The target is a DUF304 domain-containing protein from Zavarzinia.

Target sequence: MSFHPLATFSGIKGVPLLALTRNSLNPLLSVEGDQVEIRVFRRLRLGIADLARVTTSRAIGQLVTLVPKAGFRSFSANFADRGEAVRLLCTLDGLGAPLDDKARRLIAGQA

Starting binder sequence: DPFLDEMADFYEDMSMALGGSKAVQKNNLINSRAALKLLKEKTKDDPEDPRVKKLLKDYTELIAEYEEAIAN

Nothing here is measured in a lab: the structures are computed, and each effect is judged from how a prediction model rates the interface.

Problem: The starting binder is the working design. What happens with lysine in place of both Glu6 and Met16, in its first helix?

Solution: The modelled interaction gets much weaker, and the mutant has no reliable placement on the target. Glu6 normally lies against the target's Gly71, Phe72 and Arg73, hydrogen bonds to the backbone of the latter two and forms a salt bridge with Arg73. Met16 rests on the target's Phe41. Setting a positive charge beside Arg73 is a likely cause, though either mutation could contribute.

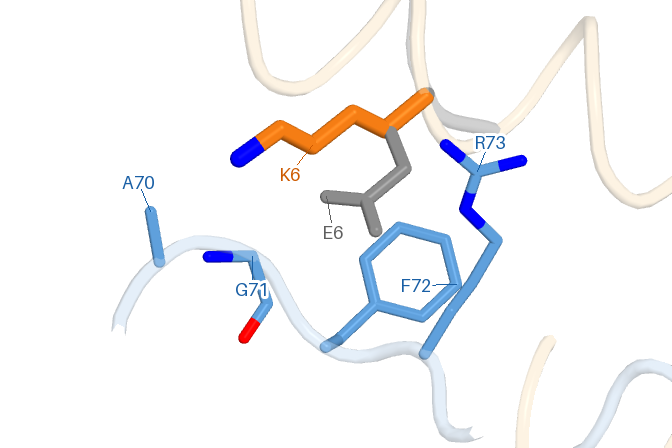
Lysine (orange) in place of Glu6 (gray), with the mutant laid onto the earlier pose beside target residues Gly71, Phe72 and Arg73 (blue). These views use one predicted model apiece and draw its polar contacts as dashes; the text counts only contacts that most of the models share.

Problem: The binder's second helix takes serine in place of Asn28 and glutamine in place of Asn31. What follows?

Solution: The modelled interaction gets stronger, and this mutant becomes the working design. Asn31 touches the target's Ile12 and hydrogen bonds to its backbone. Gln31, one carbon longer, keeps that bond, adds one to the backbone of the target's Pro16 and nestles against its Gly11 and Val15. Position 28 makes no lasting contact in either form, so the longer amide, linking a strand to a loop, is the likelier source of the gain, although it is not tested alone.

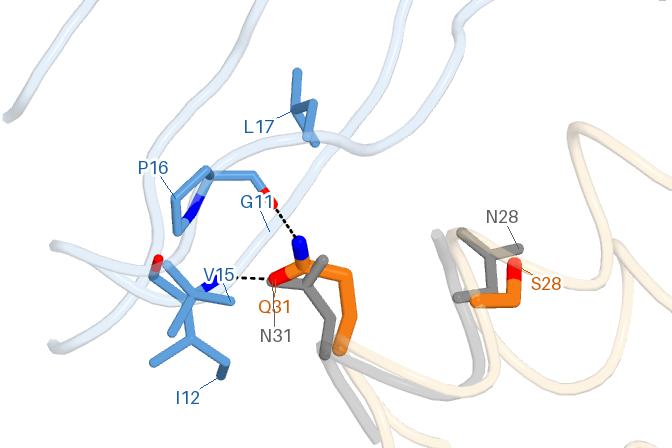
Glutamine in place of Asn31 and serine in place of Asn28, with target residues Gly11, Ile12, Val15 and Pro16.

Problem: How does the binder fare with proline in place of Met14, in the first helix?

Solution: The result is a weaker modelled interaction. Met14 only grazes the target's Ser10, and proline makes no lasting contact. Elsewhere, binder Asp13 loses its salt bridge to the target's Arg42, and binder Ala34 leaves the target's Val15. Proline lacks the backbone NH that a helix needs, so it probably disturbs the binding helix itself.

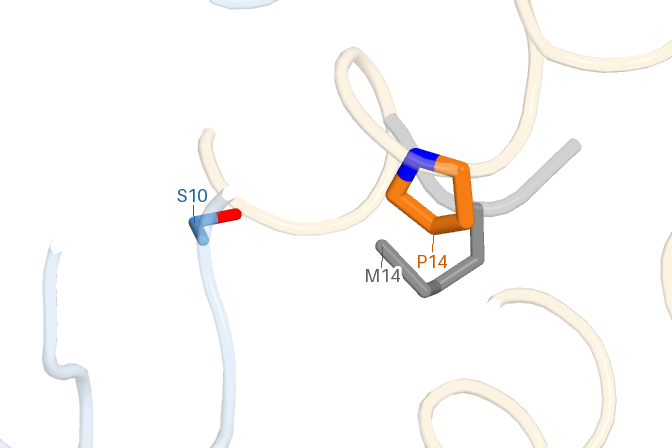
Proline in place of Met14, near the target's Ser10.

Problem: What is the effect of tyrosine in place of Phe10, also in the binder's first helix?

Solution: This weakens the modelled interaction. Phe10 sits among the target's Ser10, Gly11, Ile12, Phe72 and Arg73. Tyrosine gains a hydrogen bond to the Ser10 backbone but loses Gly11, and binder Ala34 comes away from the target's Ile12. The site seems to fit a plain ring closely, so that an added hydroxyl costs more in packing than its bond repays.

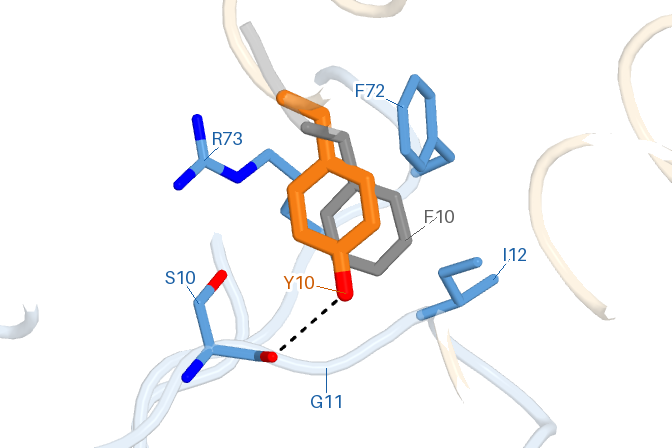
Tyrosine in place of Phe10, among target residues Ser10, Gly11, Ile12, Phe72 and Arg73.

Problem: A mutant carries tyrosine in place of Phe3 and proline in place of Asp9, both in the first helix. How does it compare?

Solution: Its modelled interaction is far weaker. The contacts do not explain this: Tyr3 still leans on the target's Phe72, and Pro9, like Asp9, only skims the target's Arg42 and Arg73. A proline straining the helix next to binder Phe10 is plausible, but the two mutations are not separated.

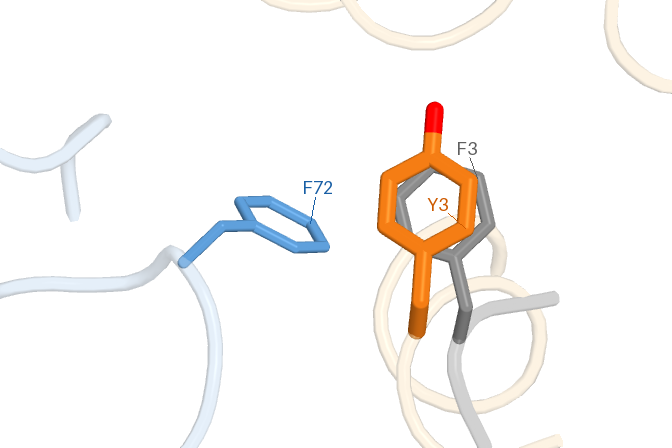
Tyrosine in place of Phe3, beside the target's Phe72.

Problem: What comes of aspartate in place of Glu6 in the binder's first helix, with isoleucine in place of Ala23 in its second?

Solution: The modelled interaction gets weaker. Asp6 still touches the target's Phe72 but loses the backbone hydrogen bonds and the salt bridge to its Arg73, which now pairs with binder Asp13. The charge is unchanged, so aspartate is probably too short. Position 23 may share the blame, since it gives up packing against the target's Thr21 and only brushes its Leu18 and Ala19.

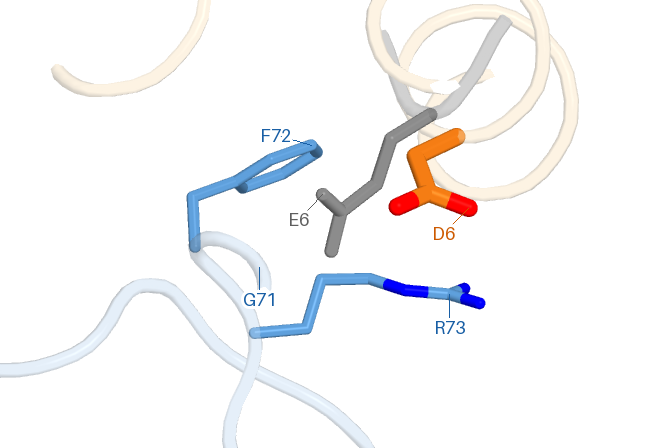
Aspartate in place of Glu6, with target residues Gly71, Phe72 and Arg73.

Problem: What does lysine in place of Ala34, in the binder's second helix, do?

Solution: The modelled interaction is about the same, and the working design stays. Ala34 touches the target's Ile12 and Val15, while lysine keeps only Val15, perhaps through the nonpolar part of its chain. Binder Asp13 also loses its salt bridge to the target's Arg42, which suggests that this pairing is not essential.

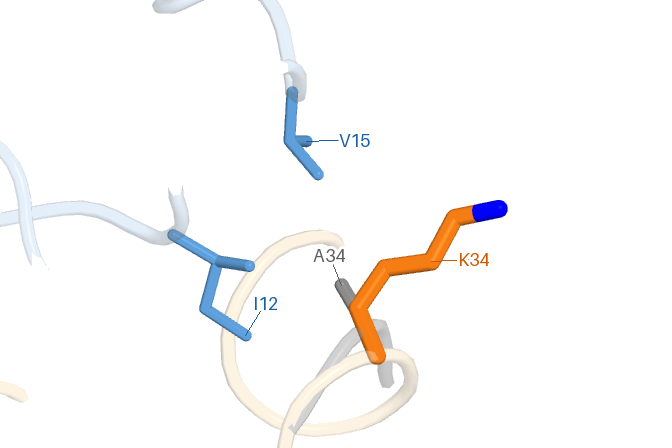
Lysine in place of Ala34, near target residues Ile12 and Val15.

Problem: How does the binder respond to glutamate in place of Met16, in the first helix?

Solution: There is no real change in the modelled interaction, and Met16 stays. Glutamate lies against the target's Phe41 as methionine does, and binder Ala17 now touches that ring too. The contact apparently needs only a stretch of carbon chain, which both residues supply.

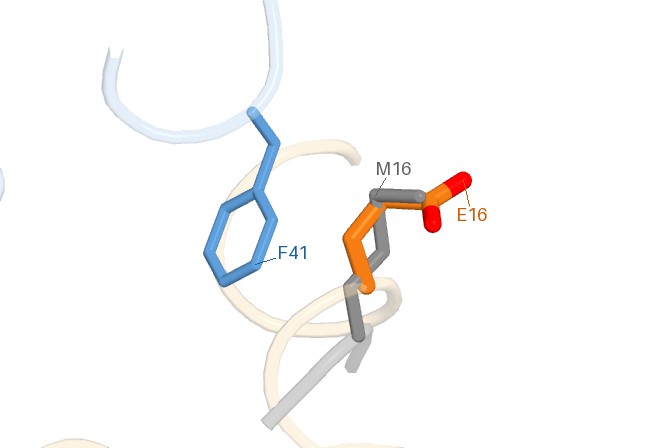
Glutamate in place of Met16, against the target's Phe41.

Problem: What happens with alanine in place of Glu12, in the binder's first helix?

Solution: The modelled interaction holds steady, and the mutation is not kept. Glu12 forms a salt bridge with the target's Arg42 in the starting binder, but in the working design it hardly reaches that residue, and neither does alanine. There seems to be little to lose by removing the charge.

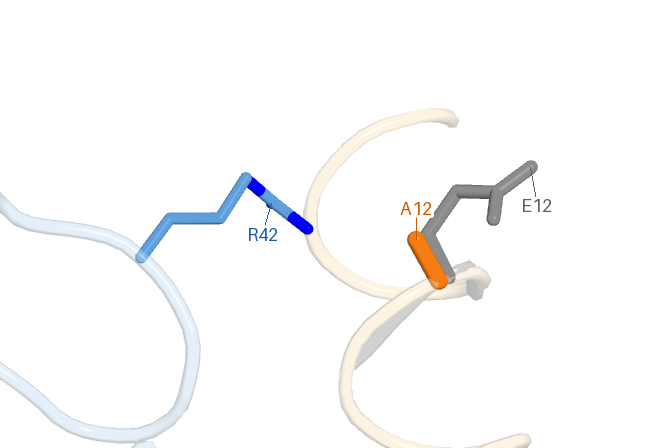
Alanine in place of Glu12, near the target's Arg42.

Problem: Next door in the same helix, what is the effect of tryptophan in place of Asp13?

Solution: A weaker modelled interaction results. Asp13 hydrogen bonds to the target's Ser10 and pairs with its Arg42. Tryptophan gives up both bonds and spreads over the target's Ser10, Asn23, Val40 and Phe41, while binder Ala34 loses the target's Val15. Covering more surface evidently does not compensate, probably because this spot, with a serine and arginines nearby, suits an acidic group.

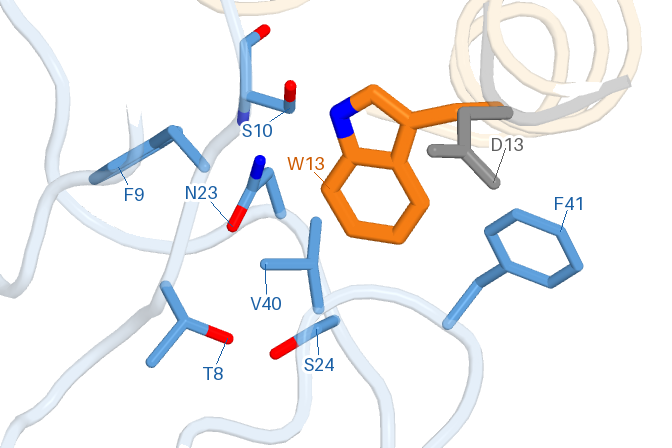
Tryptophan in place of Asp13, with target residues Ser10, Asn23, Val40 and Phe41.

Problem: Glutamate in place of Lys26 reverses a charge on the binder's second helix. What follows?

Solution: The modelled interaction is essentially unchanged, so Lys26 remains. Either residue only grazes the target's Leu18, and a new contact between binder Asn27 and the target's Ala19 brings no clear benefit. With no charged partner on the target, the sign of this charge appears to matter little.

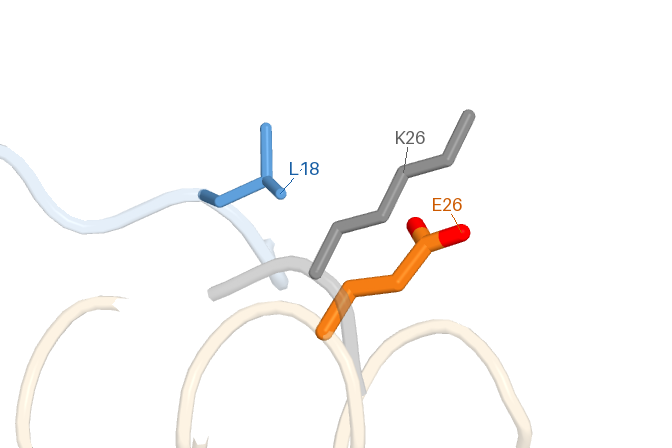
Glutamate in place of Lys26, near the target's Leu18.

Problem: How does a mutant with isoleucine in place of Glu12, in the first helix, perform?

Solution: Its modelled interaction matches that of the working design, which is retained. Isoleucine, like glutamate and alanine, scarcely meets the target's Arg42. Since acidic, small and branched nonpolar side chains all do about equally well, position 12 probably lies at the rim of the interface.

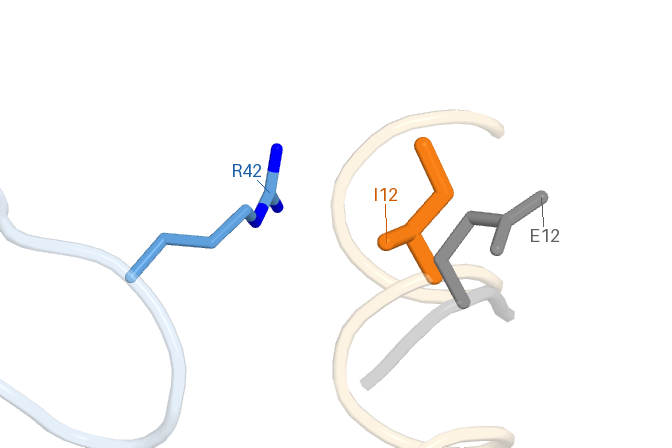
Isoleucine in place of Glu12, near the target's Arg42.

Problem: What comes of methionine in place of Phe3 in the binder's first helix, with glutamine in place of Val24 in its second?

Solution: The modelled interaction stays about level, and neither mutation is kept. Met3 has only a faint hold on the target's Phe72, where Phe3 packs against it. Position 24 trades contact with the target's Asn23 for a hydrogen bond to the backbone of its Arg22. Both changes may be minor, or a loss may offset a gain.

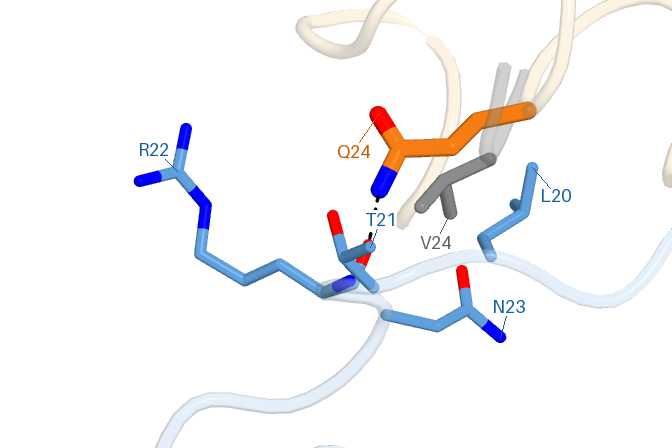
Glutamine in place of Val24, beside target residues Leu20, Thr21, Arg22 and Asn23.

Problem: What does glutamate in place of Asp13, in the binder's first helix, do?

Solution: It makes the modelled interaction stronger, and the mutation joins the working design. Glu13 keeps the hydrogen bond to the target's Ser10, now touches its Val40, and moves the salt bridge from its Arg42 to Arg73. Binder Glu12 also settles against the target's Phe41. The extra carbon seems to let the acid span Ser10 and Arg73, adding packing without giving up polar bonds as tryptophan does.

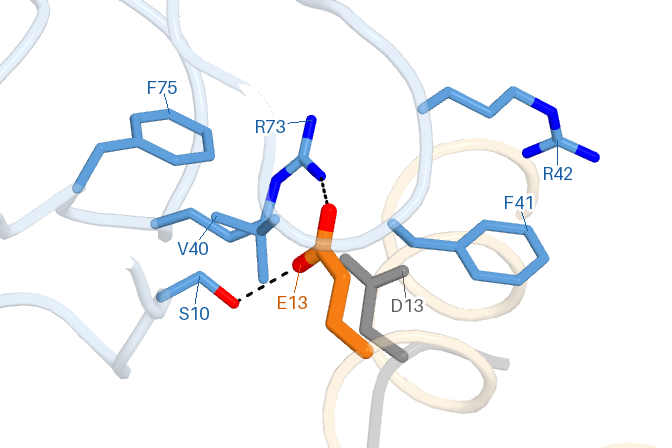
Glutamate in place of Asp13, with target residues Ser10, Val40, Arg42 and Arg73.

Problem: The binder's first helix takes asparagine in place of Glu6 and glutamine in place of Met7. How does it fare?

Solution: The modelled interaction gets weaker. Both new residues touch the target's Phe72, but short, neutral Asn6 makes neither the backbone bonds nor the salt bridge of Glu6, and binder Phe10 slips off that same ring. Binder Asp9 pairs with the target's Arg73 without making up the loss. Losing Glu6 is the likelier cause, though a polar residue at position 7 may also suit the ring less well.

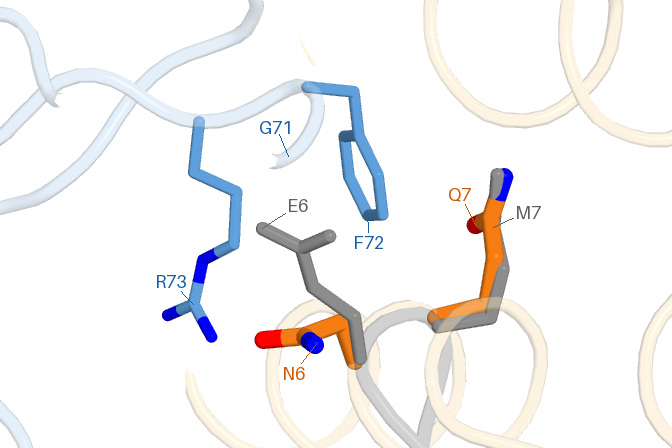
Asparagine in place of Glu6 and glutamine in place of Met7, with target residues Gly71, Phe72 and Arg73.

Problem: What happens with tyrosine in place of Phe10 in the binder's first helix and tryptophan in place of Ala35 in its second?

Solution: The modelled interaction becomes much weaker, and no dependable binding position emerges. Phe10 normally packs against the target's Ile12 and its surroundings, while Ala35 just brushes that isoleucine. Tyrosine alone is unfavorable in an earlier design, and a second enlarged side chain near Ile12 may crowd the site further. Without a trustworthy structure, that remains a guess.

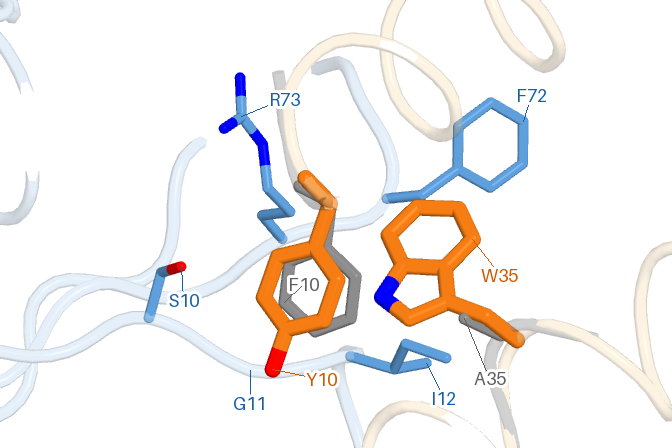
Tyrosine in place of Phe10 and tryptophan in place of Ala35, with target residues Ser10, Gly11, Ile12, Phe72 and Arg73.

Problem: What is the effect of methionine in place of Glu6 and glutamate in place of Met16, both in the binder's first helix?

Solution: The modelled interaction is far weaker. Met6 touches the target's Phe72 but cannot make glutamate's hydrogen bonds or its salt bridge to the target's Arg73, so length alone seems insufficient. Glu16 is harmless by itself in an earlier design, which points toward position 6. However, Met16 by now also touches the target's Ser24 and Val40, and glutamate keeps only Phe41, so both mutations may count.

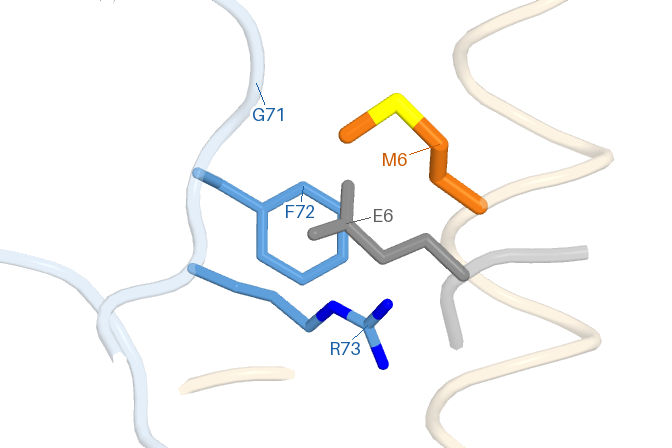
Methionine in place of Glu6, with target residues Gly71, Phe72 and Arg73.

Problem: A mutant has glutamine in place of Met14 in the first helix and lysine in place of Glu68 in the third. How does it compare?

Solution: The modelled interaction grows stronger, and both mutations enter the working design. Where Met14 only grazes the target's Ser10, Gln14 hydrogen bonds to both its backbone and its side chain. An amide can donate and accept hydrogen bonds, which suits a serine on a strand. Position 68 has no lasting target contact before or after, so Gln14 is the more likely contributor, though it is not isolated.

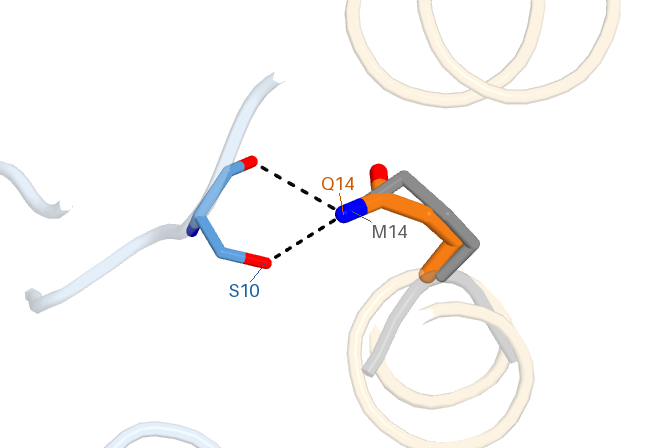
Glutamine in place of Met14, beside the target's Ser10.

Problem: What follows from arginine in place of Gln14 and glutamine in place of Met16, in the binder's first helix?

Solution: The modelled interaction weakens. Arg14 preserves the bonds to the target's Ser10. Gln16 stops packing against the target's Val40 and Phe41, instead touching its Leu25 and bonding to the Val40 backbone. Binder Ile30 and Ala34 also come away from the target's Leu18 and Ile12, respectively. Lost nonpolar packing probably explains the decline, but either mutation could cause the shift in the second helix.

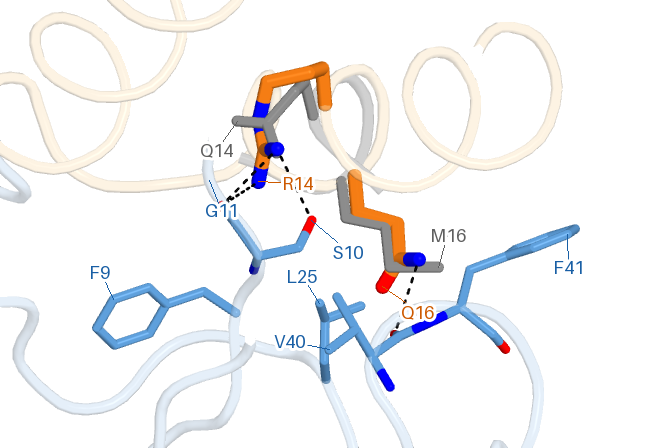
Glutamine in place of Met16 and arginine in place of Gln14, with target residues Ser10, Leu25, Val40 and Phe41.

The best design overall carries Glu13, Gln14, Ser28, Gln31 and Lys68. Its modelled interaction is far stronger than the starting binder's, and its interface is predicted with confidence.

Final binder sequence: DPFLDEMADFYEEQSMALGGSKAVQKNSLIQSRAALKLLKEKTKDDPEDPRVKKLLKDYTELIAEYEKAIAN

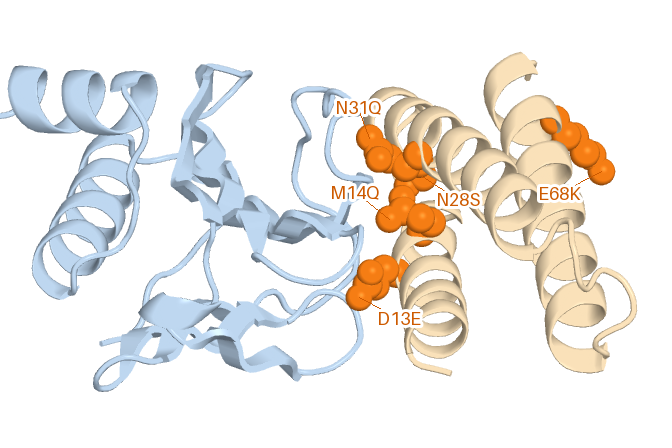
The final complex, with the target pale blue, the binder pale orange and the side chains that differ from the start as orange spheres.

Against this target, the predictions favor a binder with glutamate at positions 6 and 13, both paired with the target's Arg73. Glu6 also holds the backbone of the target's Phe72 and Arg73, and Glu13 bonds to its Ser10. Binder Phe10 fills the space between the target's Ile12 and Phe72. Glutamine appears to suit binder position 14, bonding to the target's Ser10, and position 31, bonding to the backbone of its Ile12 and Pro16, though each arrives with a second mutation.

Nonpolar packing surrounds these anchors: binder Phe3, Met7 and Leu38 on the target's Phe72, binder Met16 on its Val40 and Phe41, and binder Ile30 and Ala34 on its Leu18 and Ile12. Binder positions 12, 26 and 34 tolerate the mutations tried, as does position 16 with glutamate alone.

The predictions argue against replacing Glu6, since every mutant lacking it does worse, although each has another change as well. They also disfavor tyrosine at position 10, tryptophan at position 13 and proline within the first helix.